The starting design is a nanobody against a Tox-MPTase4 domain-containing protein from Flavobacteriaceae.

Target: MIKNSTELIAFHEMSHVKHFEEVGEVVYKNLKDLDKEMYVWKQILNNRSKWTKVELNDALKSINRLRVKKYDLEPIKIK

Starting nanobody: QVQLQESGGGLVQAGGSLRLSCAVSGISVSKVSVYWYRQAPGKQRELVAIINILGETVYADSAKGRFTISRDNTKNTVYLQMDNLKPEDTAVYYCNAQGPIADYWGQGTQVTVSS

A model of the two together, with the target as the first chain:
């Protein structure tokens, strides 16, 4: 079973808010879920010192599920 | 080493056109989303247009109908075609490539639109 931390979940949601603030409402509303979740993934990765290896791996699996299953893209690999 | 280099800026009269280029090296442009931003003196940087890894485009209201973002995978380059330019389009234009691991920025290219 993969564990998620409350802090990681909160950071995920705040990253969406940060993205909205950065690009504005009109652009944000026209972005696909892939674009929004990729932004959040990058925020998580850029702050990787805050996360355990399990938490970072959970975030990686989440973005790769979206990339592979919905969009037929290659999975992201780290290390 | 991934690098972005903008070009195509310059001085143009109102109503004119410019085509900006963002040449990408070190990573395939098909693997990144590319954002064009602009920043005028004394103002906050604002988003202009996006082309994502799926080739889909999104435009800010200020750009819609006048600007076109496009991608040429053969030349590994993203373009911003700017038509019917206005003095308020005067700014430094930056490309930003958002890859799966890292983000990359160009140095910017100045666009000046005179009346």
């Amino acid at each position: 079973m993969i564990k998620n931390s409350t802090e990681l979940i909160a950071f995920h949601e705040m990253s969406h808010v940060k993205h909205f603030e950065e690009v504005g409402e009109v652009v944000y509303k026209n972005l696909k879920d892939l674009d929004k979740e990729m932004y959040v993934w990058k925020q998580i990765l850029n702050n990787r010192s805050k996360w355990t290896k399990v938490e970072l791996n959970d975030a990686l699996k989440s973005i790769n599920r979206l990339r592979v299953k919905k969009y037929d893209l290659e999975p992201i690999k780290i290390k | 080493q991934v690098q972005l280099q903008e070009s195509g800026g310059g001085l143009v009269q109102a109503g004119g056109s410019l085509r900006l280029s963002c040449a990408v090296s070190g990573i395939s442009v098909s693997k990144v989303s590319v954002y064009w931003y602009r920043q005028a003196p004394g103002k906050q940087r604002e988003l202009v247009a996006i082309i994502n890894i799926l080739g889909e485009t999104v435009y800010a209201d200020s750009a819609k109908g006048r600007f076109t973002i496009s991608r040429d995978n053969t030349k590994n380059t993203v373009y911003l075609q700017m038509d019917n330019l206005k003095p308020e389009d005067t700014a430094v234009y930056y490309c930003n490539a958002q890859g799966p691991i890292a983000d990359y920025w160009g140095q910017g290219t100045q666009v000046t639109v005179s009346s």

Numbering runs sequentially along each chain. The nanobody's CDR2 loop lies against target residues 27 to 35 and reaches target Tyr71 and Leu73. CDR3 meets target Trp41, Lys42, Leu45 and Ile76, while the framework rests on target Val23, Val26 and Val27. All structures and binding effects here are computed, and none has been tested experimentally. Each candidate is made from the best design so far, the baseline, and compared with it.

Problem: Pro100 in CDR3 rests against target Ile76, and its backbone hydrogen-bonds to target Trp41. What does Pro100Arg do?

Solution: The candidate is predicted to bind far worse and is dropped. The model finds no reliable placement for it. A long, charged side chain probably suits this nonpolar spot less than a compact ring does.

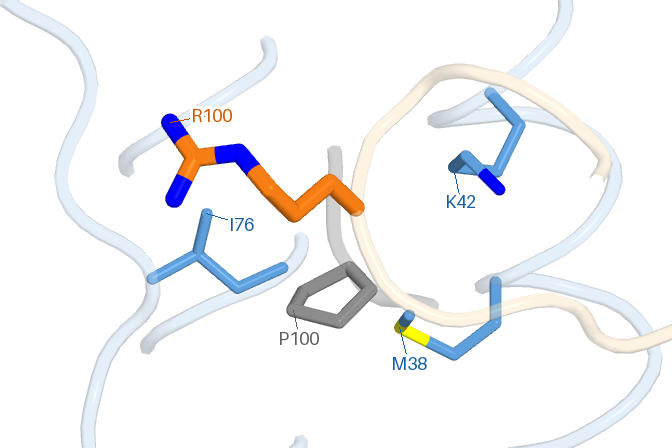
Pro100Arg, overlaid on the baseline pose near target Met38, Lys42 and Ile76, with the old side chain gray, the new one orange and target residues blue. The close-ups each come from a single predicted structure, whose polar contacts are dashed; the text follows the consensus of the predictions, so the two can differ.

Problem: Asp103 in CDR3 forms a salt bridge with target Lys42. How does Asp103Arg fare?

Solution: Computed binding falls steeply, so Asp103 stays. No dependable pose emerges, plausibly because the swap turns attraction to the lysine into repulsion.

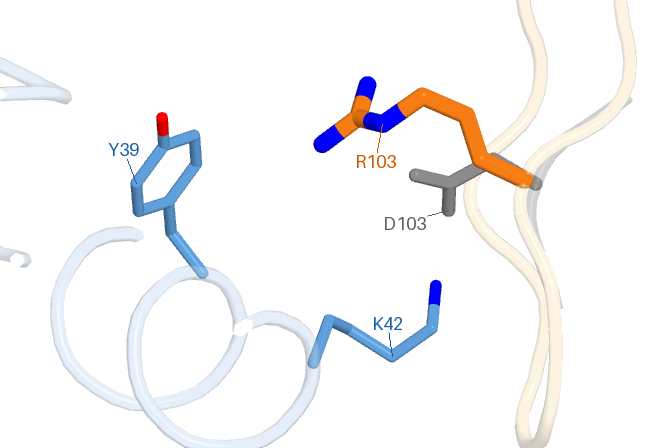
Asp103Arg, overlaid on the baseline pose beside target Tyr39 and Lys42.

Problem: In CDR2, Ile53 contacts target Leu34 and Leu73, while Tyr59 grazes target Val26 and Val27. What follows from Ile53Ala with Tyr59Leu?

Solution: The pair is expected to hurt and is discarded. Ala53 makes no lasting contact, and Leu59 only brushes target Val27. Lost hydrophobic packing at position 53 is a likely cause, though the swaps are not separated.

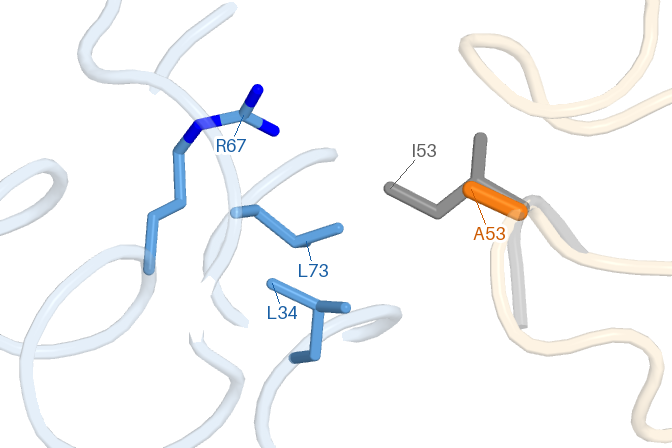
Ile53Ala with target Leu34, Arg67 and Leu73.

Problem: Glu56 in CDR2 lies against target Lys32 and forms a salt bridge with it, close to the negative target Asp35. What does Glu56Asp change?

Solution: This candidate is predicted to bind better and becomes the baseline. Asp56 keeps both interactions with the lysine, which binder Leu54 now touches too. The shorter side chain may ease repulsion from target Asp35.

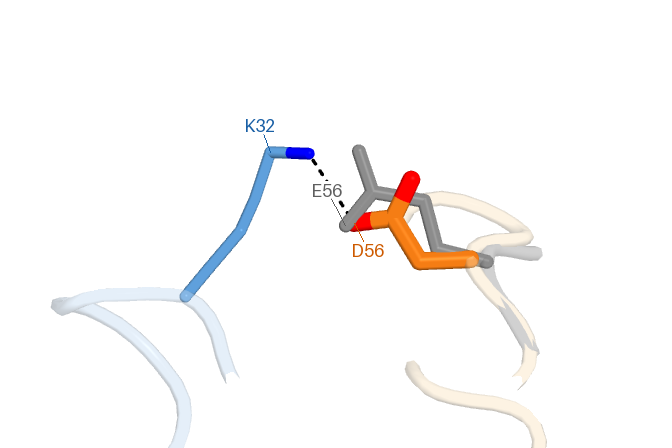
Glu56Asp beside target Lys32.

Problem: Gly99 in CDR3 hydrogen-bonds through its backbone to target Lys42. What happens with Gly99Ile?

Solution: Computed binding is about the same, and Gly99 stays. The backbone bond survives. Binder Pro100 gains contact with target Met38 and binder Ala102 makes a backbone bond to target Lys42, but binder Asp103 loses its salt bridge. These changes may cancel out.

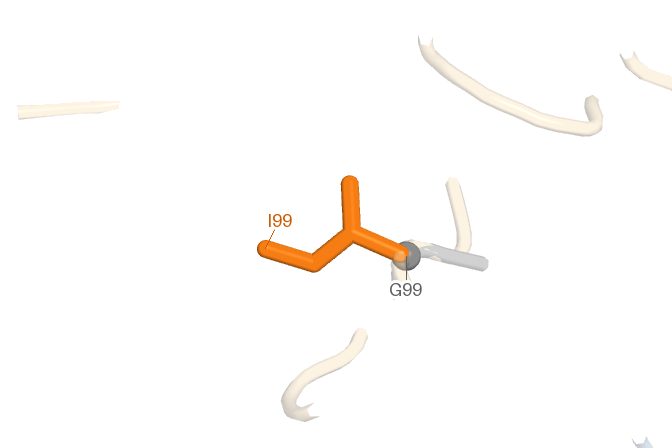
Gly99Ile, with no target residue near enough to draw.

Problem: Asn52 in CDR2 touches target Asp35 and hydrogen-bonds to it. What is the effect of Asn52Phe?

Solution: The candidate is much less likely to bind, by the model, and is set aside. It has no trustworthy pose. The bulky ring cannot make the hydrogen bond and probably crowds the aspartate.

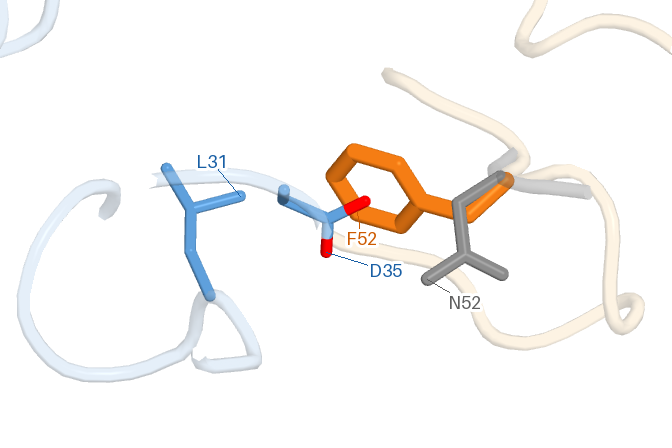
Asn52Phe, overlaid on the baseline pose near target Leu31 and Asp35.

Problem: Leu54 in CDR2 nestles among target Lys32, Leu34, Tyr71 and Leu73. How does Leu54Phe compare?

Solution: It is predicted to bind far worse, so leucine remains. The nanobody shifts, and Phe54 holds only target Tyr71. Binder Lys31 loses a salt bridge to target Glu74, and binder Asp56 loses packing against target Lys32. The rigid ring seems a poor match for the space that leucine fills.

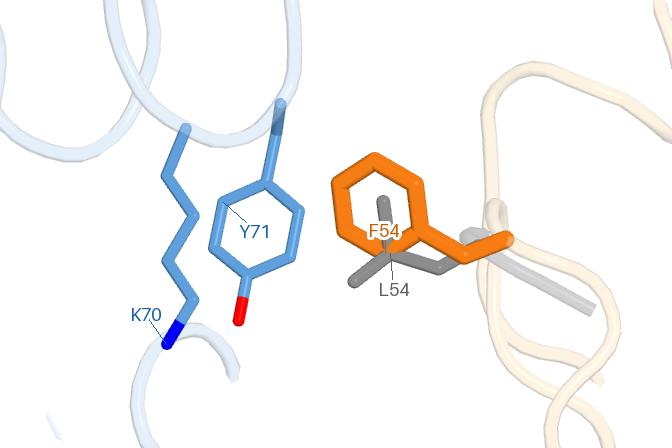
Leu54Phe near target Lys70 and Tyr71, with the old binder laid onto the new pose.

Problem: Binder Pro100 still touches target Ile76 and bonds to target Trp41. What does Pro100Trp do?

Solution: Computed binding drops sharply, and the baseline stands. Trp100 keeps both interactions and adds contact with target Glu74, so the contacts do not explain the loss. Proline may hold the loop in a shape that neither tryptophan nor arginine supports.

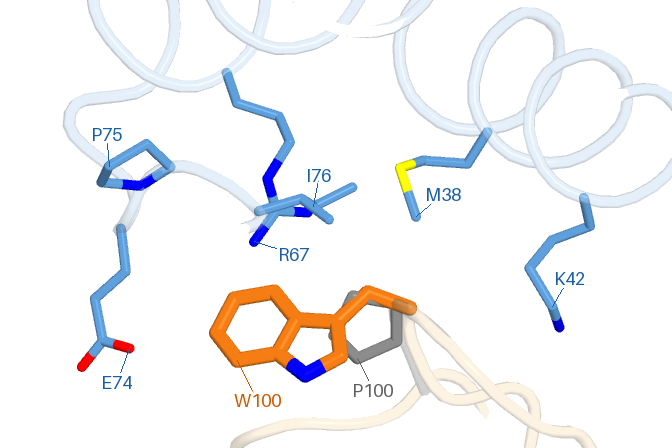
Pro100Trp amid target residues including Met38, Glu74 and Ile76.

Problem: Ile50 in CDR2 only skims target Val27 and Leu31. What comes of Ile50Tyr?

Solution: The swap is expected to hurt and is not kept. Tyr50 presses on target Leu31 and Asp35 and hydrogen-bonds to the latter, but binder Leu54 loses contact with target Lys32. The extra bulk may disturb how the rest of CDR2 sits.

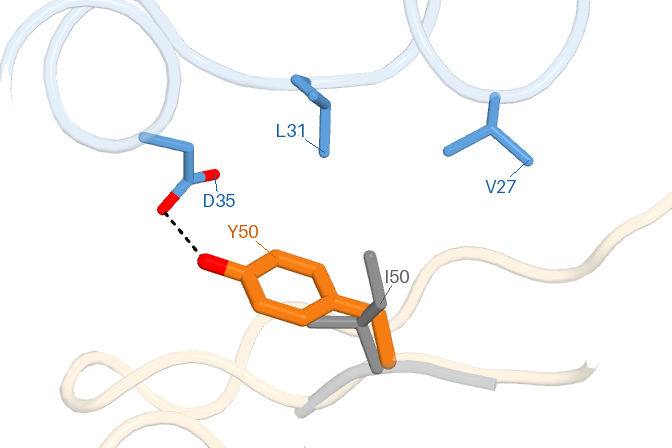
Ile50Tyr with target Val27, Leu31 and Asp35.

Problem: Ile101 in CDR3 leans on target Leu45 and Ile76. How does Ile101Ser fare?

Solution: By the model, binding becomes far less likely, and Ile101 is retained. The candidate cannot be placed with confidence. Serine is probably too small and polar to cover this hydrophobic patch.

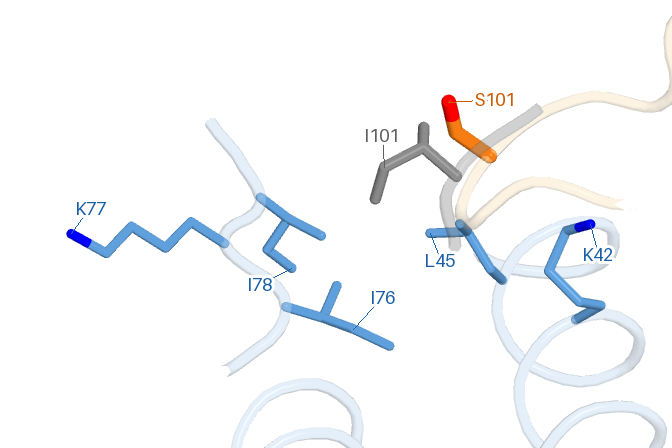
Ile101Ser, overlaid on the baseline pose near target Leu45, Ile76 and Ile78.

Problem: Tyr59 in CDR2 makes glancing contact with target Val27. What does Tyr59Phe change?

Solution: Predicted binding is essentially unchanged, and so is the baseline. Phe59 just brushes target Val26 and Val27, and the missing hydroxyl appears to matter little.

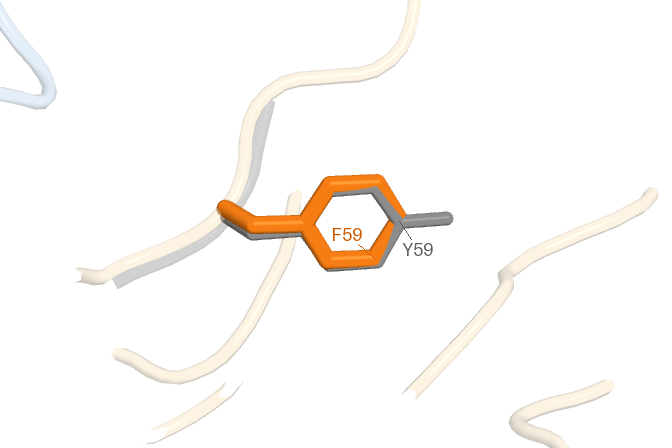
Tyr59Phe, with no target residue within drawing range.

Problem: Binder Leu54 contacts target Lys32, Leu34, Tyr71 and Leu73, and binder Ile101 contacts target Leu45 and Ile76. What results from Leu54Asp with Ile101Asn?

Solution: Computed binding goes down, and neither swap is kept. Asp54 trades its packing for a salt bridge to target Lys32, while Asn101 keeps only target Leu45. Nearby contacts rearrange, with binder Ser33 replacing binder Asn52 as a partner for target Asp35. The new polar contacts probably fail to repay the lost hydrophobic ones, though each swap's share is unknown.

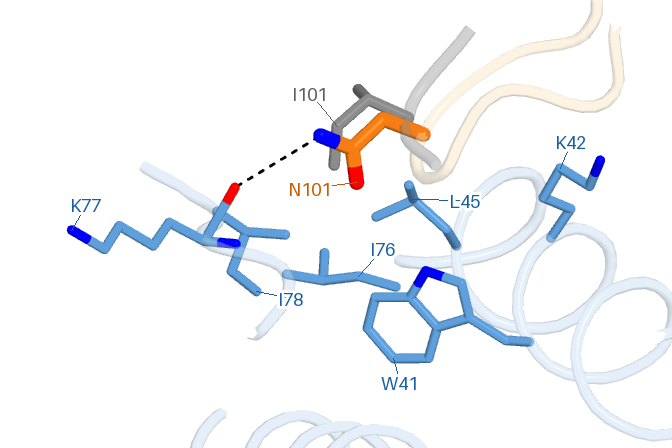
Ile101Asn among target residues including Trp41, Leu45 and Ile76.

Problem: In CDR2, Asp56 touches target Lys32 and pairs with its charge, while Val58 sits on target Val27 and Asn30. What do Asp56Ser and Val58Ile do together?

Solution: The candidate is predicted to bind worse and is dropped. Ile58 adds contact with target Leu31, but Ser56 scarcely reaches the lysine. Losing that interaction may outweigh the added packing, although neither swap is tested alone.

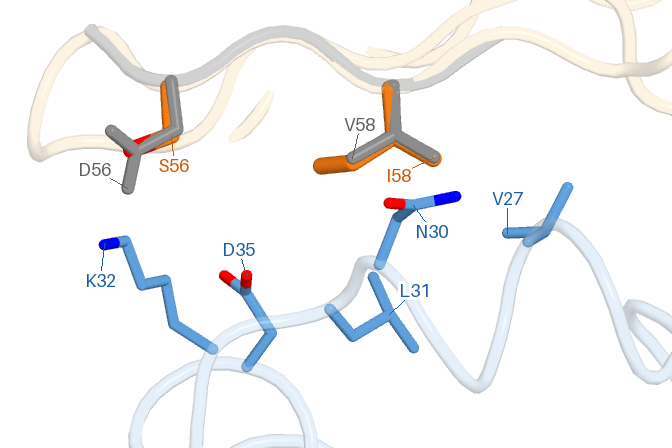
Val58Ile and Asp56Ser with target Val27, Asn30, Leu31, Lys32 and Asp35.

Problem: Gln98 in CDR3 has no consistent contact with the target. What is the effect of Gln98Leu?

Solution: Computed binding goes up, and Leu98 joins Asp56 in the baseline. The leucine settles against target Tyr39 and Lys42, whose ring and hydrocarbon stem likely suit a nonpolar neighbor. Binder Tyr35 gains contacts with target His19 and Val23, and binder Asp103 now packs against the lysine. Binder Lys31 loses its salt bridge and binder Gly99 its backbone bond.

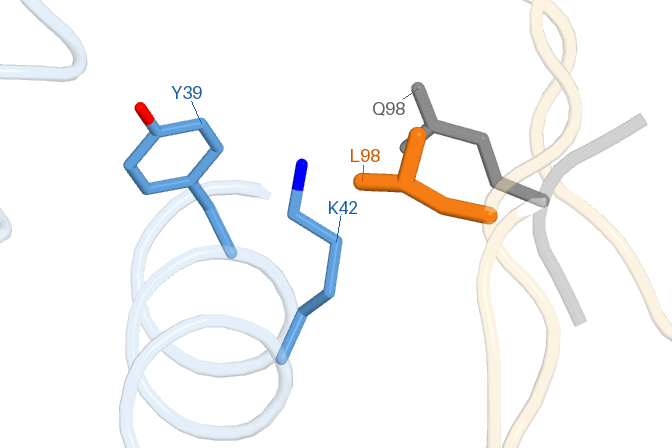
Gln98Leu beside target Tyr39 and Lys42.

Problem: Tyr35 in CDR1 hydrogen-bonds to target His19 and touches target Val23, while binder Pro100 meets target Trp41 and Ile76. How does Tyr35Asn with Pro100Val fare?

Solution: The pair is expected to hurt greatly and is discarded. Asn35 has no stable contact. Val100 keeps proline's partners and adds target Met38, yet binder Leu98 and Asp103 lose packing on target Lys42, and binder Ile53 leaves target Leu34. The missing tyrosine, an altered loop shape or both could be responsible.

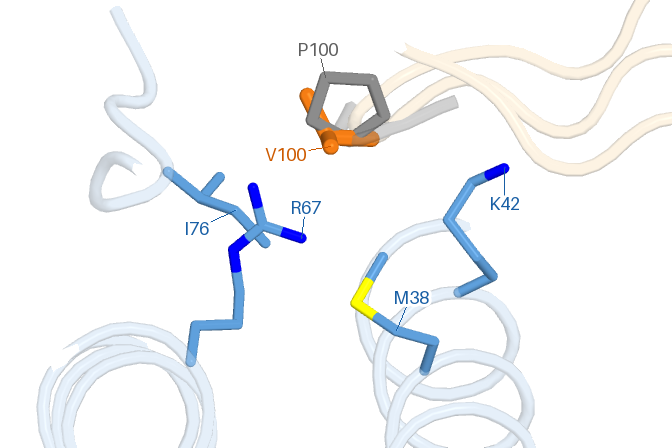
Pro100Val with target Met38, Lys42, Arg67 and Ile76.

Problem: In this baseline, binder Leu54 touches target Lys32, Leu34 and Tyr71. What does Leu54Gly do?

Solution: The candidate is far less likely to bind, by the model, so Leu54 stays. Gly54 holds nothing steadily, and binder Tyr35 loses both its contacts. Taken with the phenylalanine and aspartate candidates, this suggests that the site needs both leucine's size and its nonpolar character.

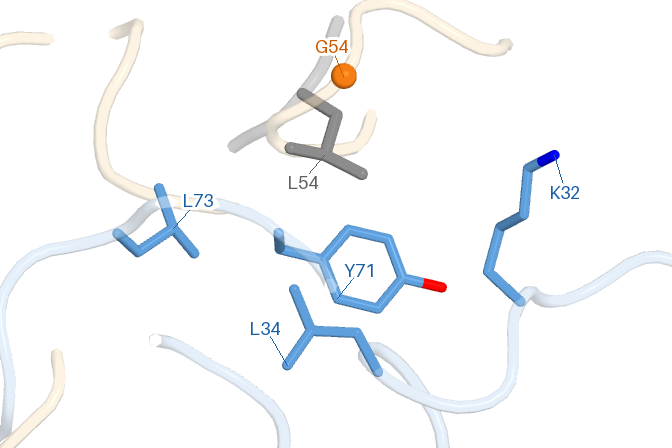
Leu54Gly with target Lys32, Leu34, Tyr71 and Leu73.

Problem: Binder Asn52 touches and hydrogen-bonds to target Asp35, and binder Asp103 lies against target Lys42 in a salt bridge. What follows from Asn52Gly with Asp103Glu?

Solution: The candidate is predicted to bind better, and both swaps enter the baseline. Glu103 keeps the lysine contacts and adds a hydrogen bond to target Asn46. Gly52 hardly meets target Asp35, but the backbone of binder Ile53 now bonds to it. Ile53 also trades target Leu73 for Met38, binder Ile50 gains target Leu31, and binder Asp56 loses its salt bridge. Glutamate's reach and the room left by glycine may both contribute, but neither can be credited alone.

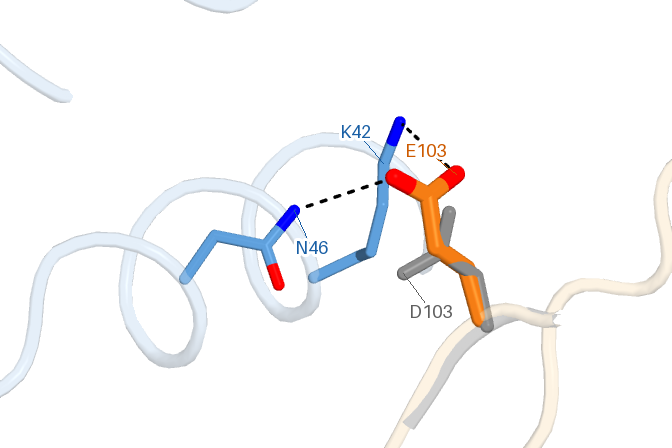
Asp103Glu with target Lys42 and Asn46.

The best design overall carries Asn52Gly, Glu56Asp, Gln98Leu and Asp103Glu. It is predicted to bind far better than the starting design, and its interface is modeled with confidence.

Final nanobody: QVQLQESGGGLVQAGGSLRLSCAVSGISVSKVSVYWYRQAPGKQRELVAIIGILGDTVYADSAKGRFTISRDNTKNTVYLQMDNLKPEDTAVYYCNALGPIAEYWGQGTQVTVSS

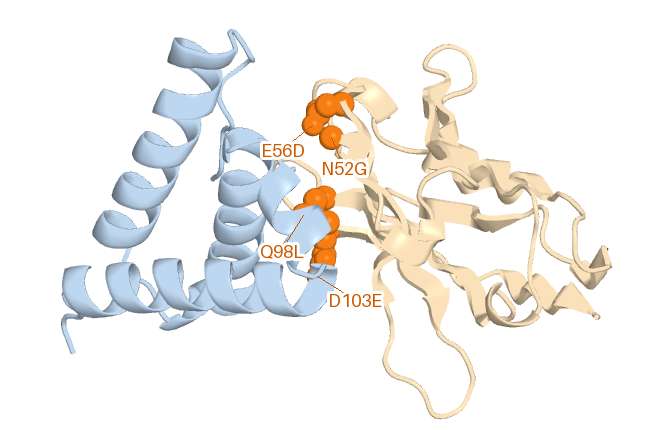
The final complex, with the target pale blue, the binder pale orange and side chains that differ from the start as orange spheres.

For this target, the predictions favor closely fitted hydrophobic side chains flanked by acidic ones. In CDR2, that means Leu54 among target Lys32, Leu34, Tyr71 and Leu73, supported by the binder's Ile50, Ile53 and Val58. In CDR3, they favor Leu98 against target Tyr39 and Lys42, proline at 100 and isoleucine at 101, although Ile101 is not among the final model's main contacts. Binder Tyr35 and Leu47 cover the area around target Val23.

Binder position 103 is best kept acidic beside target Lys42, with glutamate favored in combination with glycine at 52. Aspartate is preferred at binder position 56, even though in the final model it lacks its salt bridge and lies near target Asp35.

The predictions argue against aromatic bulk at binder positions 50, 52 and 54, small or polar residues at 54 and 101, a positive charge at 103, and replacing Pro100. Extra contacts alone do not ensure better computed binding, since a swap can add its own while unsettling those of its neighbors.